# Designing a nanobody against a Bacteroidota ester cyclase

The target is an ester cyclase from Bacteroidota, possibly a single domain of a larger protein. The site is mostly helical, with neighbouring loops, and mixes hydrophobic side chains with charged ones. All structures and binding outcomes here are predictions, with no experimental measurements behind them.

Target sequence: MDIASLNKTVVKRFNSAFMEKADLKVLPEIVADDFINHTAAKMVSSDVAGLIRFIEILHGGFSEIKVDIHEMIAEGDLVATRKTIHAVHTGMIFGHAPTGKAVTFSVMDFVKLRGGKYIAHWGQNNVMEVIGQL

Starting nanobody: QVQLQESGGGLVQPGGSLRLSCAASGDVSSILSMGWYRQSPGKQRELVATIIIDGGPYHVYSVKGRFTISRENAKNAWYLQMNSLKPEDTGVYYCHAFLEDKSSSWGQGTQVTVSS

This is the structural model for those sequences.
Amino acid sequence: MDIASLNKTVVKRFNSAFMEKADLKVLPEIVADDFINHTAAKMVSSDVAGLIRFIEILHGGFSEIKVDIHEMIAEGDLVATRKTIHAVHTGMIFGHAPTGKAVTFSVMDFVKLRGGKYIAHWGQNNVMEVIGQL
Amino acid sequence: QVQLQESGGGLVQPGGSLRLSCAASGDVSSILSMGWYRQSPGKQRELVATIIIDGGPYHVYSVKGRFTISRENAKNAWYLQMNSLKPEDTGVYYCHAFLEDKSSSWGQGTQVTVSS
């Protein structure tokens, strides 16, 4: 199995276990200690602790979270993903009381891996725009 | 429901140490992670360190090597040992728990002031 296929499997696991389920125990398995999120939202740090805080915020405000990966392209140690995240607004988030609305976030991100673990992330998304329209 | 109570804050000189304690009560078995946040004047509350149950501790890079989070096995207390304190560590420190129902519990906060 080549490195590109292994790296895609890690990215799929990050989305299915961490993003969808808030399975925090996956982090030491698939994210490196020296990981940097170069596009971290301002309210979180750029390290692994920032990933933990992000998932706590996301799952605190939203439930029924499902990730739909539309494209995943791997070359060398890089994986690019275009995905949508589907959720229901069931908790308080950034001052918005729960509305019960179904939401869709659009995400494009780029990850760099070393030895099957994330070491860097860059992304663009409309999460704050969608939350602002609640 | 989980209730949290901090203690151990105070005034300390640069280079000094403090140990913060968080006592948890209620449905402590529901805790998935145990953490410490801080809020400096004019800034948003930020994560400092957290322990994932069965996953180990994480510290933000700015405090790594200086601060150490630890816990009791019974999930009813956790601590932040803060060494080599700097003026930029000044703020209100909150203990935090993330629960199985994906909600958060917060303490009331304890002031840490690092000043010469």

Residues are numbered sequentially along each chain, without an antibody numbering scheme, and mutations always refer to the binder.

In the starting model, the binder's CDR2 residues Thr50, Ile52 and Tyr58 cover a hydrophobic patch formed by target Leu24, Val48 and Ile52. Binder Ser33 and Tyr37 hydrogen-bond to target Glu56, while Phe98 and Lys102 supply the CDR3 contacts. This design is the first running best.

## Candidate 1: T50S and I52L

T50S with I52L scores far below the starting design. Binder Thr50 and Ile52 both rest on target Ile52, and the latter also reaches Leu24. The candidate has no reliable pose. Removing a methyl group and moving a branch point may spoil a close fit, though either mutation could be responsible.

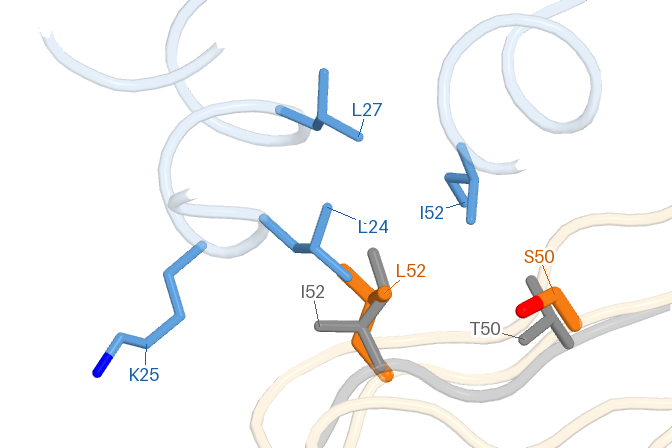
I52L and T50S near target Leu24, Lys25, Leu27 and Ile52, with old side chains gray, new ones orange and target residues blue. Dashes in these pictures mark polar contacts in a single prediction; only those that persist from model to model count as bonds in the text.

## Candidate 2: S33L and I52F

Pairing S33L with I52F gives a large predicted loss. Leucine cannot make the side-chain hydrogen bond from binder Ser33 to target Glu56, and phenylalanine may crowd target Leu24 and Ile52. With the binder's placement uncertain, both explanations are inferences.

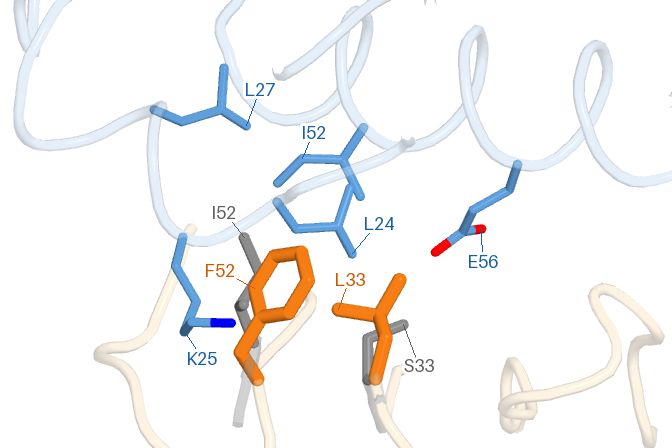
I52F and S33L laid onto the earlier pose, beside target Leu24, Lys25, Ile52 and Glu56.

## Candidate 3: Y58D and K102G

The candidate carrying Y58D and K102G is a much poorer predicted binder. Aspartate puts a charge where binder Tyr58 covers target Val48 and Ile52, while glycine removes the side chain lying against target Ala22 and His59. Both plausibly cost packing, and no dependable complex emerges.

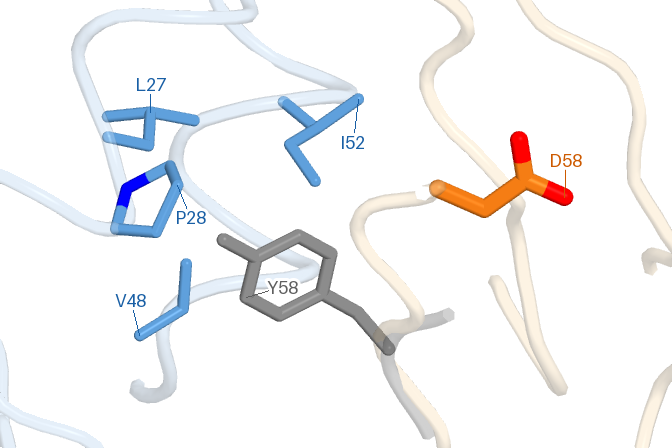
Y58D overlaid on the earlier pose, with target Leu27, Pro28, Val48 and Ile52.

## Candidate 4: I52N

I52N alone brings a large predicted loss. Asparagine is close to isoleucine in size, but its amide needs hydrogen-bond partners that the side chains of target Leu24 and Ile52 cannot offer. The pose becomes uncertain, suggesting that this position needs nonpolar packing.

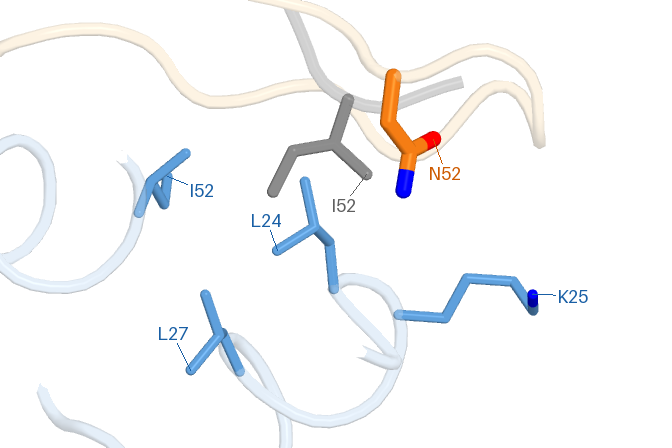
I52N beside target Leu24, Lys25, Leu27 and Ile52.

## Candidate 5: F98N

With F98N, the design scores far below the running best. The ring of binder Phe98 lies against target Glu56, and the asparagine variant finds no convincing pose. Although glutamate is charged, its methylene groups offer a packing surface, which a broad ring probably covers better than a small amide.

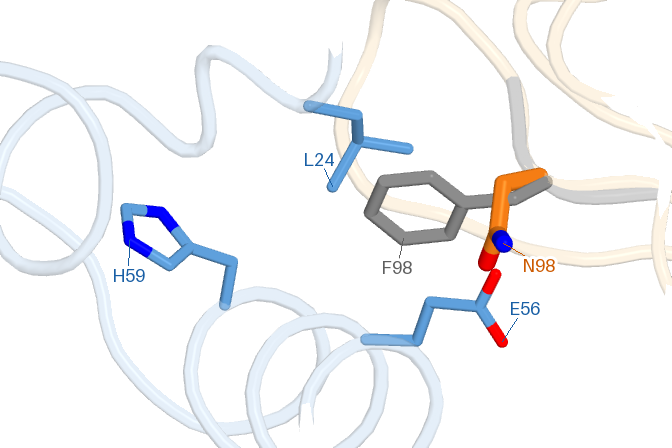
F98N laid onto the earlier pose, near target Leu24, Glu56 and His59.

## Candidate 6: I52T and Y58W

Together, I52T and Y58W make a far poorer predicted binder. Threonine keeps isoleucine's branching but offers less hydrocarbon to target Leu24 and Ile52, while tryptophan enlarges the ring over Val48 and Ile52. The pose is unreliable, and the two effects cannot be separated.

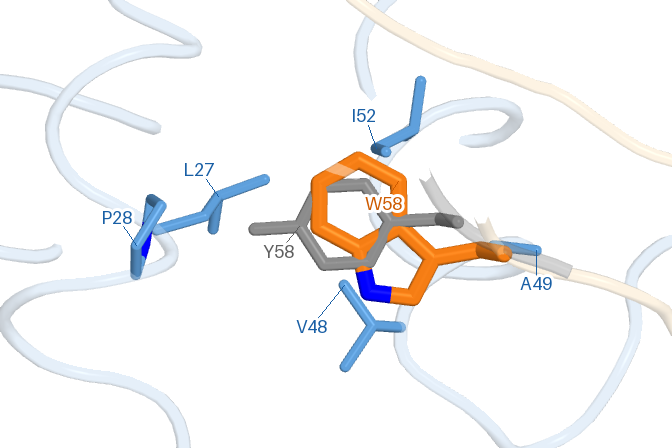
Y58W among target Leu27, Pro28, Val48, Ala49 and Ile52.

## Candidate 7: Y58K and F98Y

Y58K plus F98Y falls far below the running best. Lysine replaces the ring on target Val48 and Ile52 with a flexible, charged chain, and tyrosine adds a hydroxyl to the ring against target Glu56. No trustworthy pose results. Lysine is the more drastic change, but that does not show the hydroxyl to be harmless.

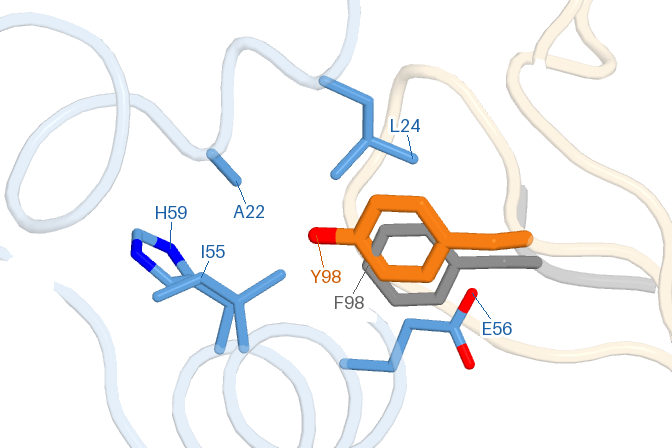
F98Y with target Ala22, Leu24, Ile55, Glu56 and His59.

## Candidate 8: G55V

G55V yields a better predicted binder. Binder Gly55 only grazes target Pro28, whereas valine packs against both Pro28 and Lys25. Its methyl groups suit the proline ring and the hydrocarbon part of lysine, probably extending the hydrophobic interface. G55V is carried forward in the new running best.

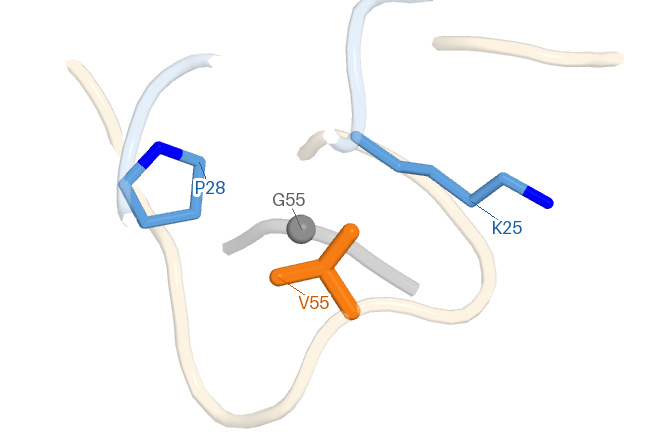
G55V next to target Lys25 and Pro28.

## Candidate 9: F98L

F98L is a large predicted loss against the new running best, where binder Phe98 touches target Ala22 and Glu56. The leucine variant cannot be placed with confidence. Leucine is hydrophobic too, so the size or flatness of the ring seems to matter.

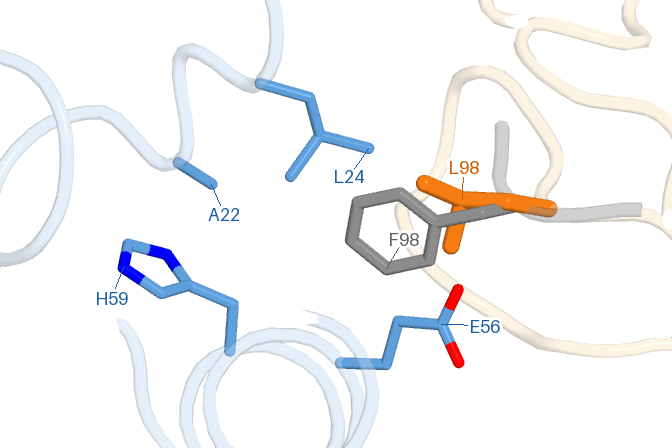
F98L near target Ala22, Leu24, Glu56 and His59.

## Candidate 10: Y58A and F98I

Combining Y58A and F98I scores far below the running best. In that design's model, binder Tyr58 leans on target Leu27 and Pro28, and Phe98 on Ala22 and Glu56. Replacing both rings with smaller aliphatic groups probably strips away packing surface, and the pose is left in doubt.

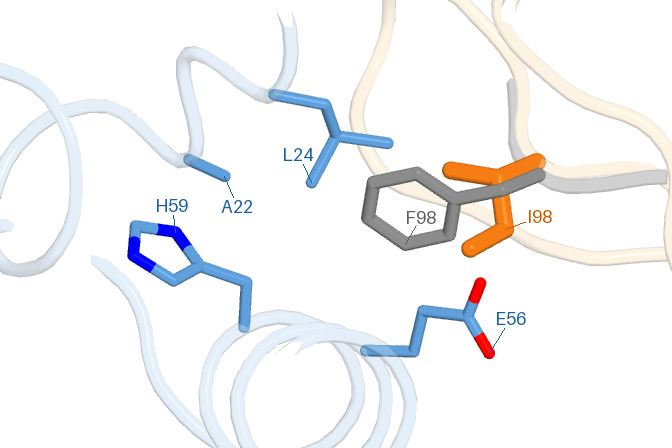
F98I overlaid on the earlier pose, with target Ala22, Leu24, Glu56 and His59.

## Candidate 11: Y58W

On its own, Y58W is a much poorer predicted binder. Tryptophan packs on target Val48 and Ile52 in place of tyrosine's Leu27 and Pro28, and binder Gln44 gains a contact with target Met43. These reasonable-looking contacts do not explain the loss. The larger ring may simply fit less well.

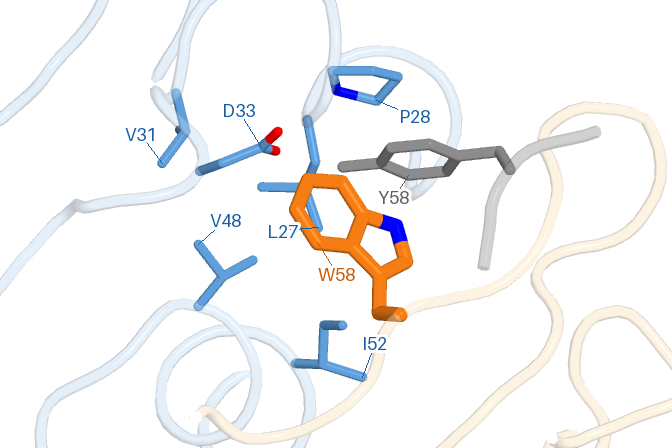
Y58W with the old binder laid onto the new pose, near target Leu27, Pro28, Val48 and Ile52.

## Candidate 12: V55G and Y58D

V55G with Y58D scores below the running best. Neither new residue keeps a steady contact, giving up valine's packing on target Lys25 and Pro28 and tyrosine's on Leu27 and Pro28. The binder shifts, bringing its own His59 onto target Pro28 and its Tyr61 onto target Val48 and Ile52. These replacements apparently fall short of compensating.

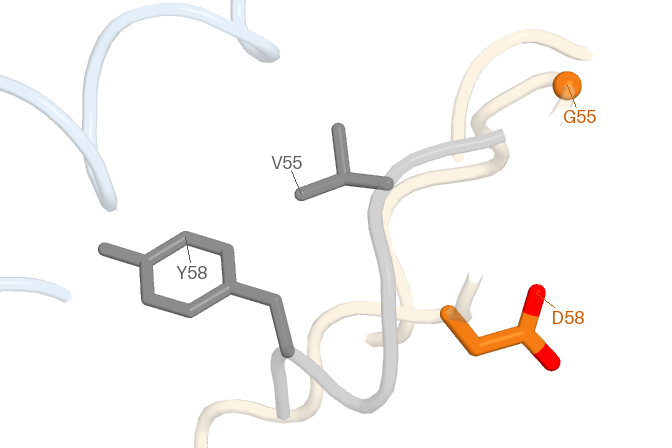
Y58D and V55G with the old binder laid onto the new pose, and no target residue near enough to draw.

## Candidate 13: M34L and D54G

M34L and D54G together produce a predicted gain. Binder position 34 makes no steady target contact before or after, and position 54 loses its faint touch on target Lys25, so contacts do not explain the result. Glycine might ease the CDR2 turn, or leucine might improve internal packing. Both join G55V in the running best.

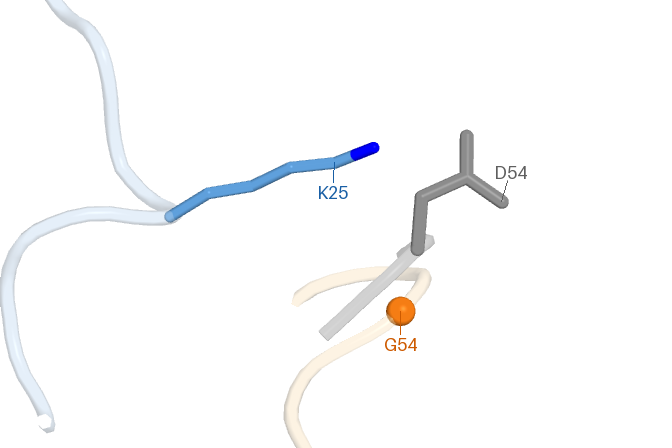
D54G beside target Lys25.

## Candidate 14: S33T and K102H

The S33T and K102H candidate scores above the running best. Threonine preserves serine's hydrogen bond to target Glu56. Histidine packs on target His59, as lysine does, and adds a hydrogen bond to it, while binder Tyr61 loses its bond to the backbone of target Asp33. The imidazole pairing may help, but neither mutation is tested alone. Both are carried forward.

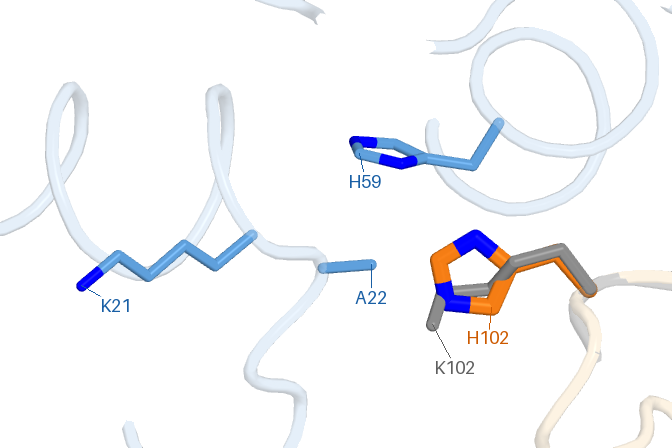
K102H with target Lys21, Ala22 and His59.

## Candidate 15: F98L

In this updated background, F98L gives a large predicted loss. Leucine still touches target Glu56, and binder Tyr37 gains a hydrogen bond to that residue, but binder His102 loses its bond to target His59. As in candidate 9, a smaller aliphatic side chain appears unable to replace the ring.

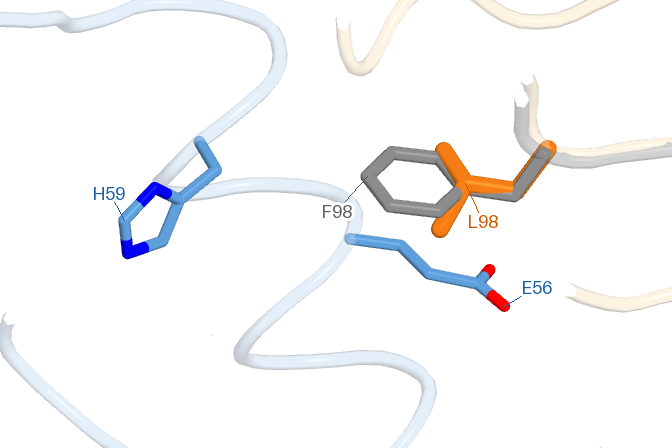
F98L beside target Glu56 and His59.

## Candidate 16: T50P and Y58D

T50P plus Y58D makes a far poorer predicted binder. Binder Thr50 packs on target Ile52, and Tyr58 now covers Val48, Ala49 and Ile52, but neither replacement holds a contact. The pose shifts, and binder Leu47 and Ile52 also lose their packing, despite new contacts from binder Ile51, His59 and Tyr61. Proline may distort the strand, while aspartate is ill suited to the hydrophobic patch.

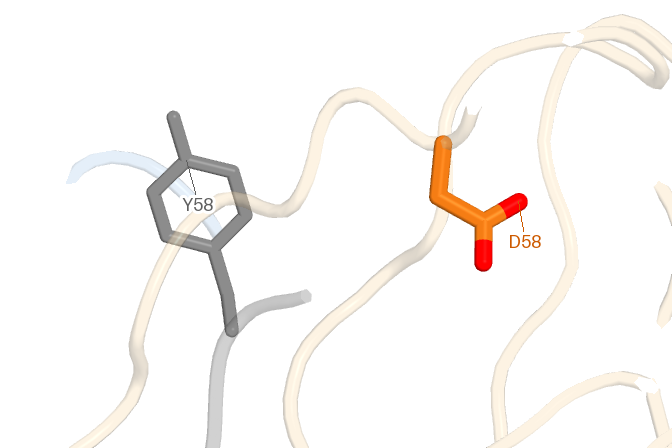
Y58D with the old binder laid onto the new pose, and no target residue within drawing range.

## Candidate 17: I53L and Y58H

With I53L and Y58H, the design lands far below the running best. Binder position 53 just brushes target Lys25 either way, whereas histidine loses tyrosine's packing on target Val48, Ala49 and Ile52. The smaller, more polar ring is the likelier cause, although the pair leaves this unproven.

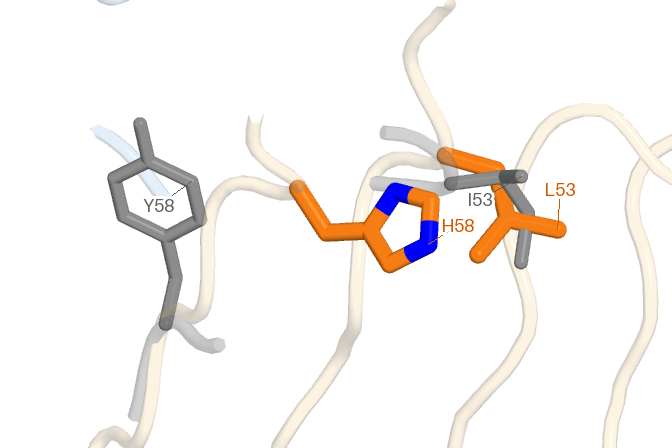
Y58H and I53L with the old binder laid onto the new pose, and no target residue close enough to show.

## Candidate 18: Y58F and F98W

Y58F with F98W scores about level with the running best, which stays in place. Phenylalanine keeps the contacts with target Val48, Ala49 and Ile52, suggesting that tyrosine's hydroxyl is dispensable. Tryptophan extends from target Glu56 to Leu24 and His59. Binder Tyr61 regains its bond to the backbone of target Asp33, while binder His102 loses its bond to target His59. Gains and losses may offset each other.

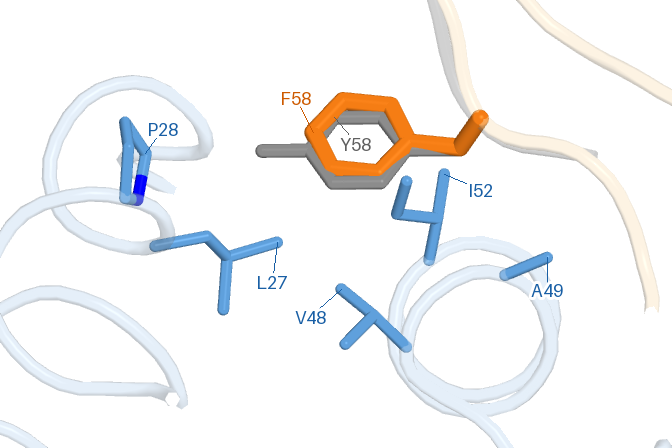
Y58F among target Leu27, Pro28, Val48, Ala49 and Ile52.

## The overall best design

Candidate 14 is the overall best, carrying S33T, M34L, D54G, G55V and K102H. It is a far better predicted binder than the starting design, and its interface is modelled with confidence.

Final nanobody: QVQLQESGGGLVQPGGSLRLSCAASGDVSSILTLGWYRQSPGKQRELVATIIIGVGPYHVYSVKGRFTISRENAKNAWYLQMNSLKPEDTGVYYCHAFLEDHSSSWGQGTQVTVSS

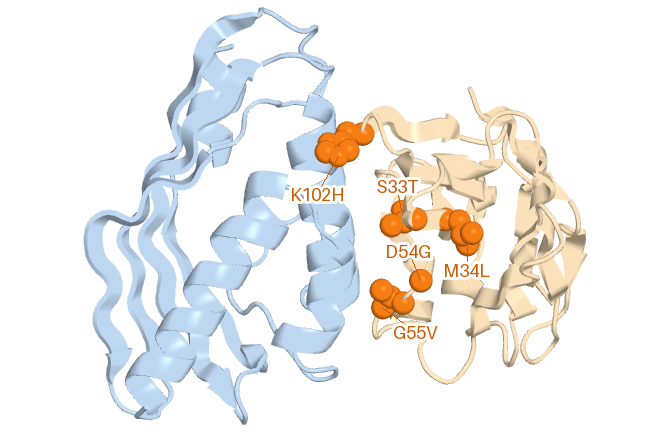
The final complex, with the target pale blue, the binder pale orange and side chains that differ from the start as orange spheres.

## What this target wants from a binder

The predictions favor close nonpolar packing from CDR2: binder Thr50 and Ile52 over target Ile52, with the latter reaching Leu24, and Val55 on target Lys25 and Pro28. Binder position 58 suits tyrosine, or apparently phenylalanine, over target Val48, Ala49 and Ile52. Position 98 favors a broad aromatic ring against target Glu56, with phenylalanine retained and tryptophan tolerated alongside Y58F.

Around this core, the models favor a small hydroxyl side chain at binder position 33 for target Glu56, and histidine at 102 for target His59. Leu34 and Gly54 help as a pair, for unclear reasons. The framework also takes part, with binder Tyr37 on target Arg53, Leu47 on Ala49, Val60 on Ser45 and Tyr61 on Asp47, though none of these is mutated.

The clearest substitutions to avoid, each a large predicted loss alone, are asparagine at binder position 52, tryptophan at 58, and asparagine or leucine at 98. Paired mutations also argue, less directly, against small or charged residues at 58 and against altering Thr50 or Ile52. At this site, the predictions favor side chains that match in shape as well as in hydrophobicity.